# Interface mutations in a minibinder against YtxJ

The target is the bacillithiol system redox-active protein YtxJ from Bacteroidota, possibly a single domain of it.

Target sequence: MNWFKLETFSDYNNMVASSNEEGYFAVAVFKHSTRCPVSMMAKLKMSTTWDIDENKLPLYYLDLIKYREISNQIAVDFDVQHESPQLLVIKNNKCVYHASHGLISVSKVKEVLEIKD

Starting design, a 63-residue minibinder: QWDEKDFRRFLQGFVDTVKELKKKGLKEKARKFMEEMQKIMEKHFPSGKAREEFKEAYEKLAQ

Modelled complex:
Amino acid sequence: MNWFKLETFSDYNNMVASSNEEGYFAVAVFKHSTRCPVSMMAKLKMSTTWDIDENKLPLYYLDLIKYREISNQIAVDFDVQHESPQLLVIKNNKCVYHASHGLISVSKVKEVLEIKD
Amino acid sequence: QWDEKDFRRFLQGFVDTVKELKKKGLKEKARKFMEEMQKIMEKHFPSGKAREEFKEAYEKLAQ
């Protein structure tokens, strides 16, 4: 998986703008704590099972230890309670899927976005 | 710390993921996933009930 990093509010604004791109299914944001084994395991499971074309679904990584301000902005802008680890899928400035911890499911993302293989 | 419910969901997800990968014929991907997950468990849960339950599931899948 090739992750774009969310480290600045410029990165954040670019990610939101990308959610409006017609060539993309959506964009995804993964909130991750590098010191938490639950987050490490969720990331490993997600990266192992991810079979969605990354050229049509850009993947963004948010380090929760370093960038809490961006994490807070996501929760406000998309009206999704912050959790860690958490995956959010955003299309046209709206969160269309979110899940946390062991509930993160690539199959569910595909279902919500109506992606067929 | 893990809630008991959260750990059981995680453990079931681990087992289901390995079984699905094997069904798809992705044996090497399944093996690598199991090894990386074991490294995380060994580092953060070197002993205790959670480590032993993971170890038991791992061994059953490795048959």

The site centres on a target helix that presents hydrophobic Pro37, Val38, Met40, Met41 and Leu44, followed by the more polar Lys45, Thr48 and Thr49. A target loop carrying His101 and Gly102 lies alongside.

All structures and binding changes here are computational predictions, not measurements. Mutations are in the binder, and each variant is made from and compared with the reference, the best design up to that point.

## F10M, M37L and H44M

Owing to F10M, M37L and H44M, the modelled complex weakens. Binder Met10 keeps the contact with target Met41 and adds target Ala42 and Gly102, while binder Leu37 and Met44 retain their predecessors' partners. Binder Phe7 and Phe14 join the interface, but Ile40 loses target Met41. Broader contact evidently need not mean a better fit, and the starting design remains the reference.

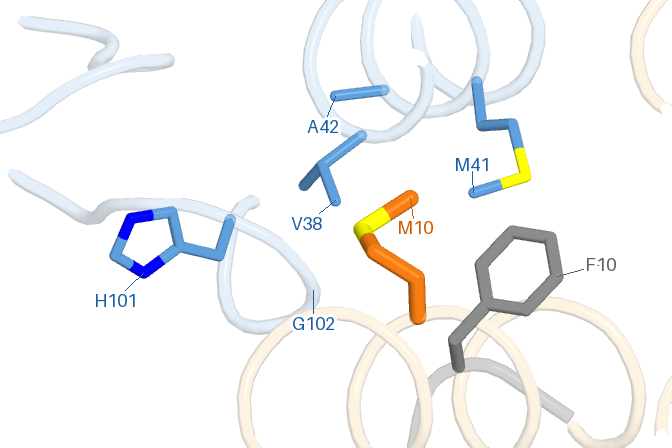
F10M near target Val38, Met41, Ala42 and Gly102, with the old side chain gray, the new one orange and target residues blue. Each close-up shows one of several predicted models, with close polar atoms joined by dashes; a bond that most other predictions lack is treated as absent in the text.

## K29R, F33L and E36L

As a result of K29R, F33L and E36L, much predicted affinity is lost. In the reference, binder Lys29 hydrogen-bonds to the backbone of target Thr48, binder Phe33 lies across target Leu44, Lys45 and Thr48, and binder Glu36 touches target Leu44. The variant cannot be placed reliably. Leucine may cover this surface less well than a flat ring, although the mutations cannot be judged separately.

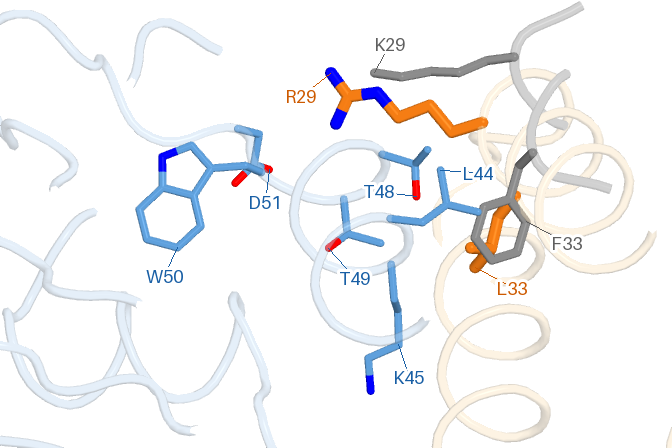
F33L and K29R beside target Leu44, Lys45, Thr48 and Thr49.

## W2Y

In a word, the prediction for W2Y is neutral. Binder Trp2, in the N-terminal loop, rests against target Val38 and Met41, whereas the smaller tyrosine finds no lasting partner. The tryptophan contacts therefore seem dispensable in this design. The reference is unchanged.

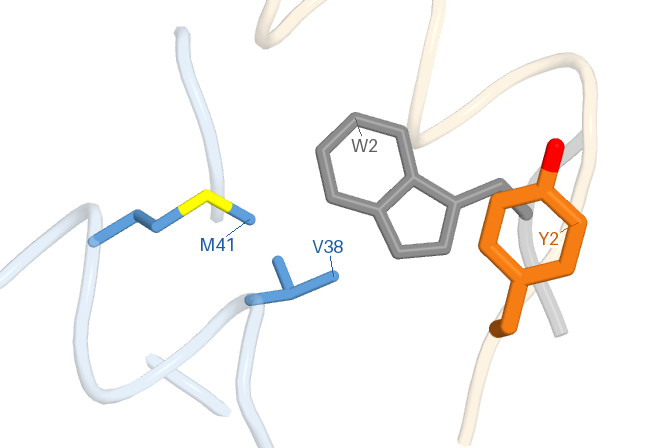
W2Y with target Val38 and Met41.

## T17I and I40N

Owing to T17I and I40N, the complex is predicted to weaken. Thr17, in binder helix 1, only grazes target Lys45 and Thr49, while Ile40, in helix 2, sits against target Met40 and Met41. The variant's binding geometry is uncertain. A polar amide plausibly suits these methionines less well than isoleucine, but T17I may also contribute.

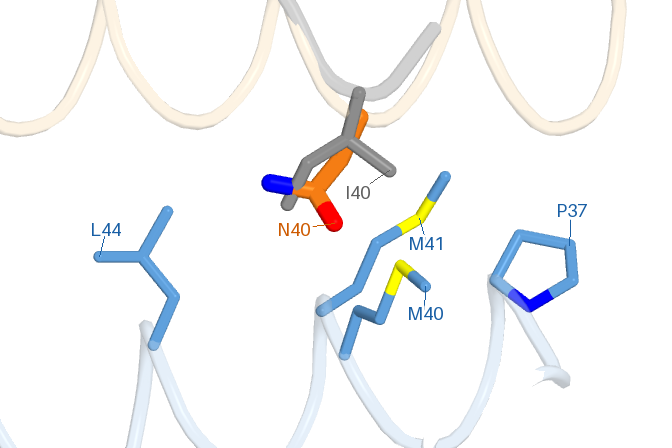
I40N near target Pro37, Met40, Met41 and Leu44, with the variant laid onto the reference pose.

## F10Y

As a result of F10Y, predicted affinity is essentially neither gained nor lost. Phe10, in binder helix 1, contacts target Met41. Tyrosine keeps that contact and also reaches target Val38, Ala42, Pro85 and His101. The cost of partly burying a hydroxyl may offset the wider footprint, and the reference keeps phenylalanine.

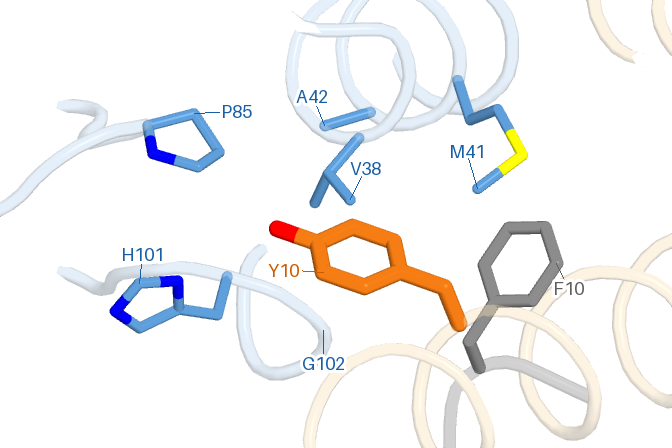
F10Y among target Val38, Met41, Ala42, Pro85 and His101.

## F33H, I40Y and H44V

In brief, the prediction for F33H, I40Y and H44V is much worse. The original residues line binder helix 2 and together span the site from target Thr48 to Pro37. No dependable arrangement emerges for the variant. A more polar ring at position 33, extra bulk at 40 and shorter reach at 44 could each disturb this face.

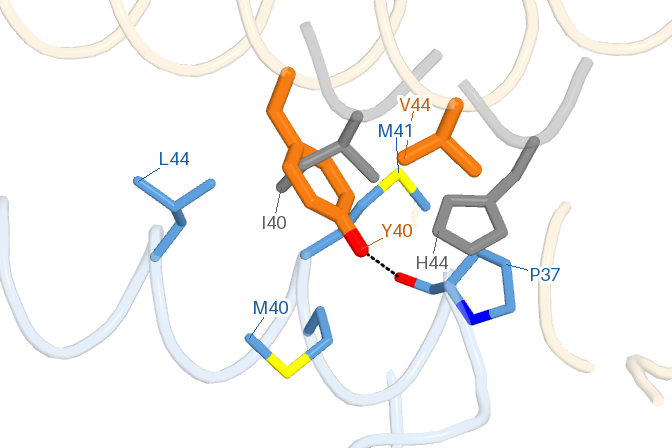
I40Y and H44V with target Pro37, Met40, Met41 and Leu44.

## K29Q, F33Q and F45I

Owing to K29Q, F33Q and F45I, the computed complex weakens sharply. The binder gives up the Phe33 ring over target Leu44, the loop Phe45 ring against target Pro37, and the Lys29 amine that bonds to target Thr48. Its position becomes uncertain, perhaps because both ends of the interface change at once.

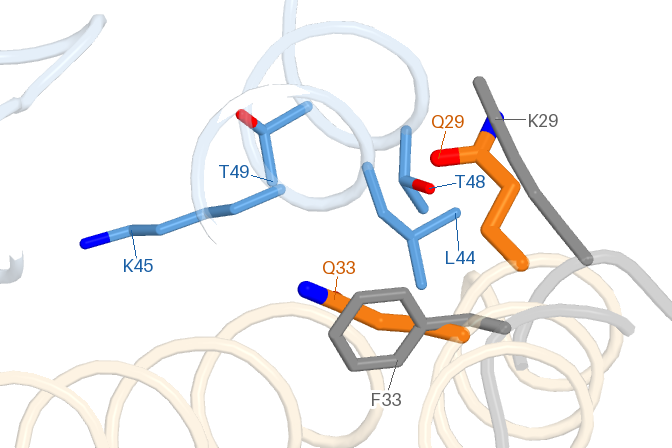
F33Q and K29Q near target Leu44, Lys45, Thr48 and Thr49.

## I40H

As a result of I40H, modelled affinity is lost. Binder Ile40 touches target Met40 and Met41, but histidine keeps only Met40. Target Pro37 also trades binder His44 for Phe10. This single mutation suggests that the methionine surface prefers a branched hydrocarbon at position 40 to a polar imidazole.

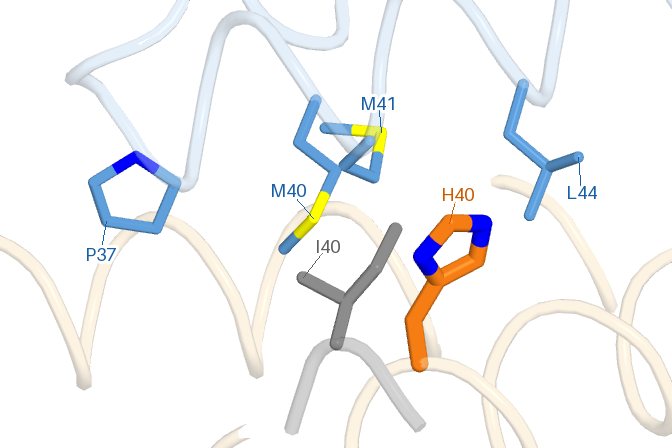
I40H beside target Pro37, Met40, Met41 and Leu44.

## T17E, K29Y and E36Y

Summed up, T17E, K29Y and E36Y are predicted to be far worse. These binder positions face the target stretch from Leu44 to Thr49, and the variant has no trustworthy placement. Rigid aromatic rings may fit poorly where flexible lysine and glutamate sit in the reference, although the new charge at position 17 could matter too.

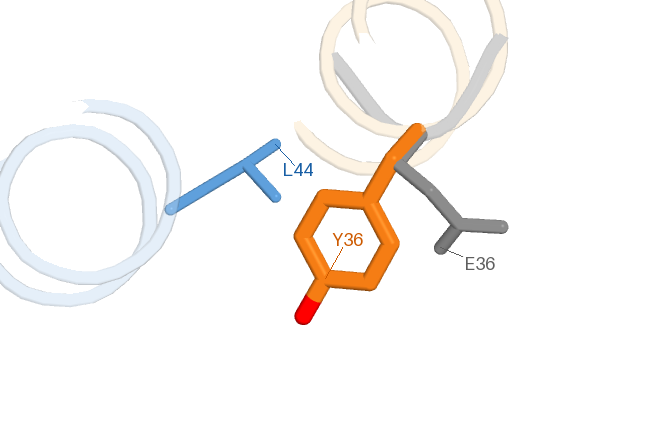
E36Y near target Leu44, with the variant laid onto the reference pose.

## F10S, E36K and H44N

Owing to F10S, E36K and H44N, the modelled complex strengthens. Binder Ser10 still touches target Met41, binder Lys36 keeps target Leu44, and binder Asn44 holds target Pro37 but not Met40. Binder Asp6 gains target Val38 and His101, and target Met41 exchanges binder Ile40 for Phe7.

Lysine's long aliphatic stem may suit the target leucine, but no single mutation can be credited. All three carry forward into the new reference.

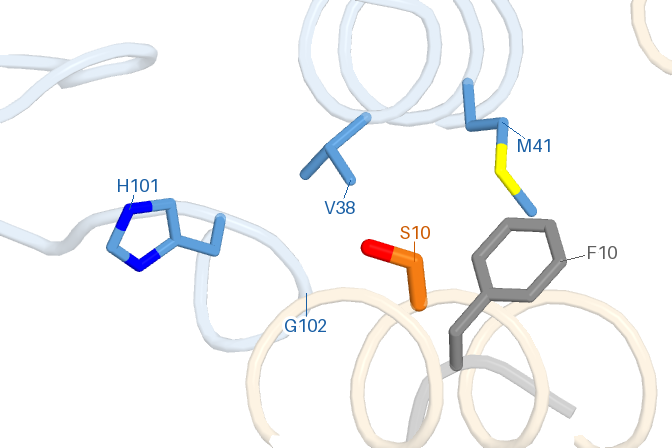
F10S with target Val38, Met41, His101 and Gly102.

## S10F

As a result of S10F, predicted affinity is gained. The restored binder Phe10 covers target Pro37 as well as Met41, and binder Arg9 reaches target Val38 and His101. Burying the ring apparently outweighs losses elsewhere, including the hydrogen bond from binder Lys29.

The previous gain thus probably comes despite the serine. This variant becomes the reference, differing from the start by E36K and H44N.

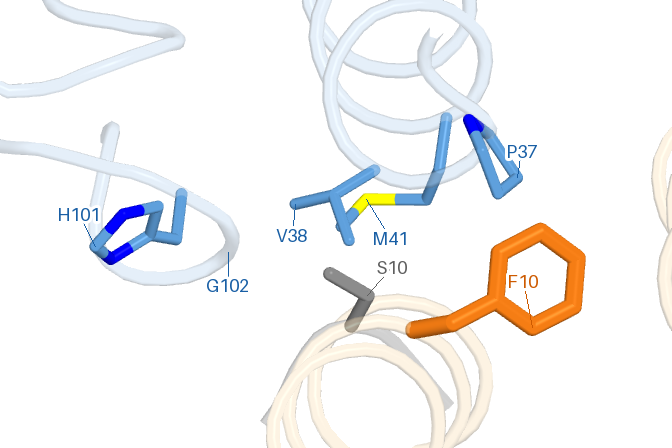
S10F among target Pro37, Val38, Met41 and His101.

## W2Y in the Lys36, Asn44 background

Put briefly, the prediction for W2Y here is far worse. Neither tryptophan nor tyrosine holds a stable target contact. Elsewhere, binder Arg9 loses target Val38 and binder Phe10 loses target Pro37, while binder Lys29 and Ile40 regain earlier contacts. Nothing at position 2 itself explains a penalty this large from a previously neutral mutation. Trp2 stays.

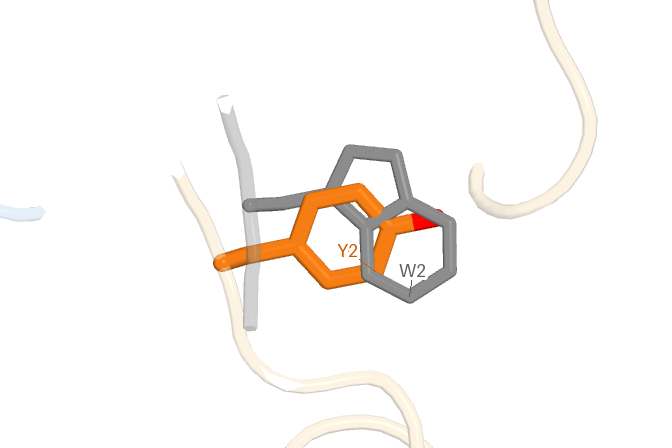
W2Y with the old binder laid onto the new pose and no target residue close enough to draw.

## M37N

Owing to M37N, the predicted complex weakens greatly. Met37, in binder helix 2, nestles against target Met41 and Leu44, which asparagine only brushes. Binder Asn44 also loses target Pro37, and the N-terminal contacts rearrange. In this background, the shorter polar side chain may leave the hydrophobic patch poorly covered. The reference is unchanged.

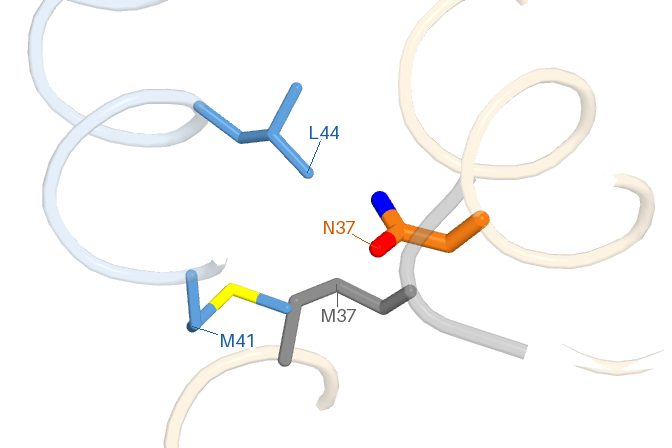
M37N beside target Met41 and Leu44.

## K29Q, F33N and M37I

As a result of K29Q, F33N and M37I, computed affinity falls steeply. Binder Lys29 only skims target Thr48 in the reference, while binder Phe33 and Met37 together cover target Met41, Leu44, Lys45 and Thr48. The variant's orientation is unresolved. Loss of the ring is a plausible cause, consistent with the other Phe33 replacements, but it is not isolated.

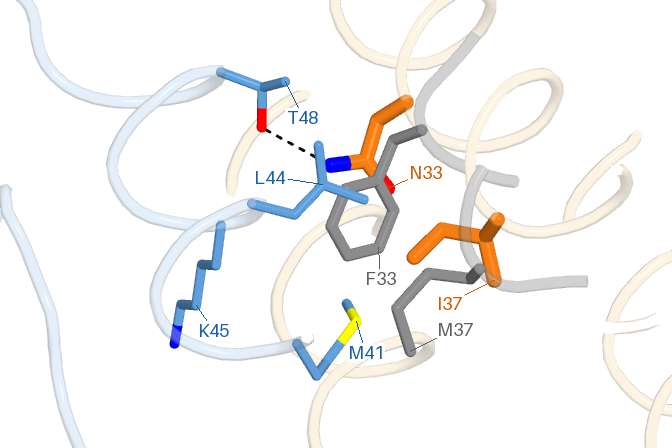
F33N and M37I with target Met41, Leu44, Lys45 and Thr48.

## T17F and N44V

In a word, the prediction for T17F and N44V is worse. Binder Phe17 extends from target Lys45 to Thr48 and Thr49, and binder Val44 adds target Met40 to Pro37. However, binder Asp6 and Arg9 lose target Val38, and Arg9 also loses target His101. Bulk at position 17 may shift helix 1, though valine's part is unknown. Neither mutation is kept.

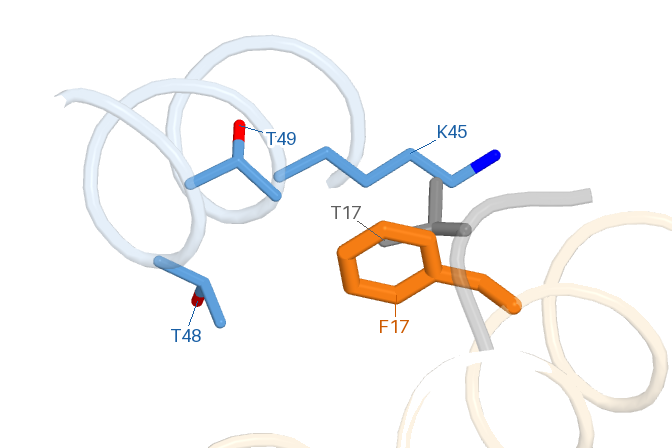
T17F near target Lys45, Thr48 and Thr49.

## K24Y and F45Y

With K24Y and F45Y, the modelled complex stays about as stable as before. Binder Lys24 hardly reaches target Ser107, whereas tyrosine rests on it and hydrogen-bonds to target Glu111. At the opposite end, binder Tyr45 and Asn44 disengage from target Pro37, which binder Trp2 and Asp6 now touch. Gains and losses may cancel, and the reference stands.

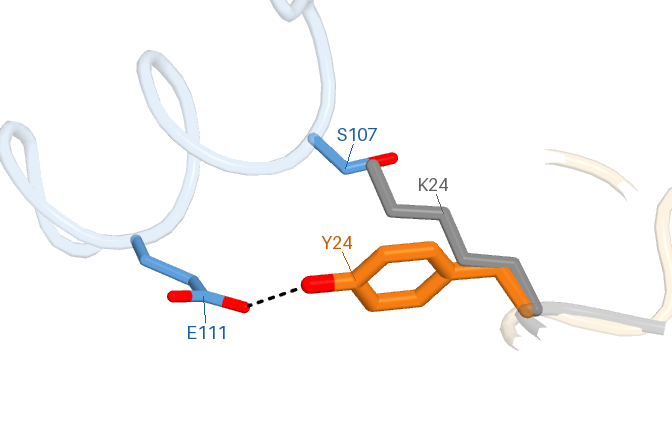
K24Y beside target Ser107 and Glu111, with the old binder laid onto the new pose.

## M37N and N44H

As a result of M37N and N44H, predicted affinity is gained. Binder Asn37 keeps target Met41 but gives up Leu44, and the restored binder His44 spans target Pro37 and Met40. Binder Phe33 gains target Met41, binder Ile40 gains target Pro37, and binder Lys29 settles against target Thr48.

This variant differs from the M37N single mutant only at position 44, so histidine accounts for the reversal, perhaps by seating helix 2 so that neighbours compensate for the smaller residue at 37. Whether Asn37 itself helps remains unknown. Both mutations are kept.

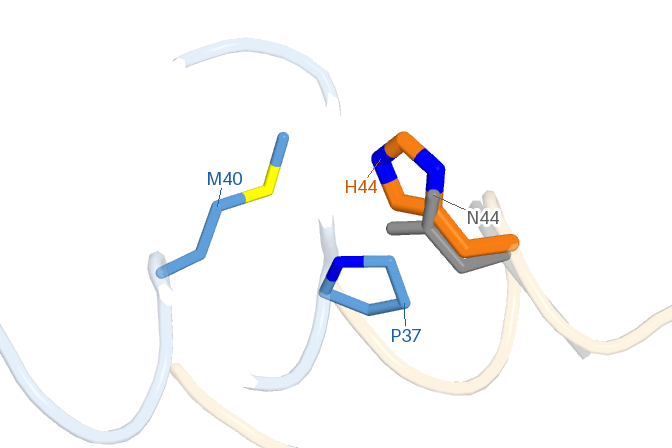
N44H with target Pro37 and Met40.

## The resulting design

The M37N, N44H variant is the best overall and is predicted to bind far better than the start. With Phe10 and His44 restored, its net mutations are E36K and M37N, and its interface is modelled with confidence.

Final sequence: QWDEKDFRRFLQGFVDTVKELKKKGLKEKARKFMEKNQKIMEKHFPSGKAREEFKEAYEKLAQ

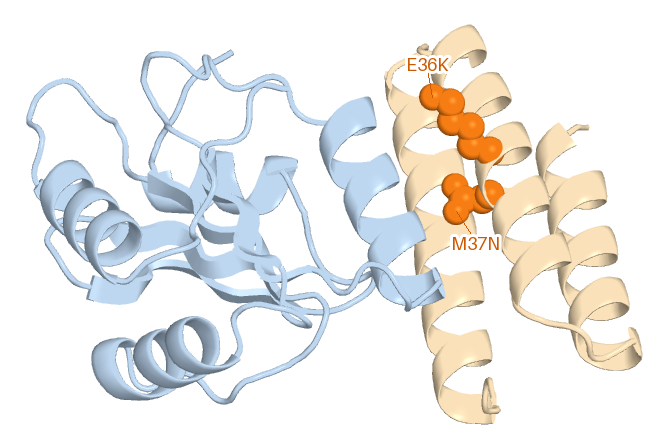
The whole final complex, with the target pale blue, the binder pale orange and side chains that differ from the start as orange spheres.

## What YtxJ wants from a binder

The predictions favor hydrophobic cover of the target helix: an aromatic ring at binder position 10 against target Pro37 and Met41, phenylalanine at 33 across target Met41, Leu44 and Lys45, and isoleucine at 40 beside target Pro37 and Met40. Binder His44 and Phe45 complete the cover of target Pro37. Position 37 accepts methionine, while asparagine there is favored only alongside His44.

At the rim, the best design uses binder Arg9, Lys29 and Lys36, whose long side chains can lie on the target while their charges remain solvated. Binder Thr17 and Leu21 meet target Lys45 and Thr48, respectively.

The predictions argue against serine at binder position 10, polar residues at 40 and, in some backgrounds, tyrosine at 2. Replacing binder Thr17, Lys29 or Phe33 also fares poorly, although that evidence comes only from combined mutations. Added contacts alone do not ensure stronger predicted binding, and a mutation's effect can depend on the rest of the binder.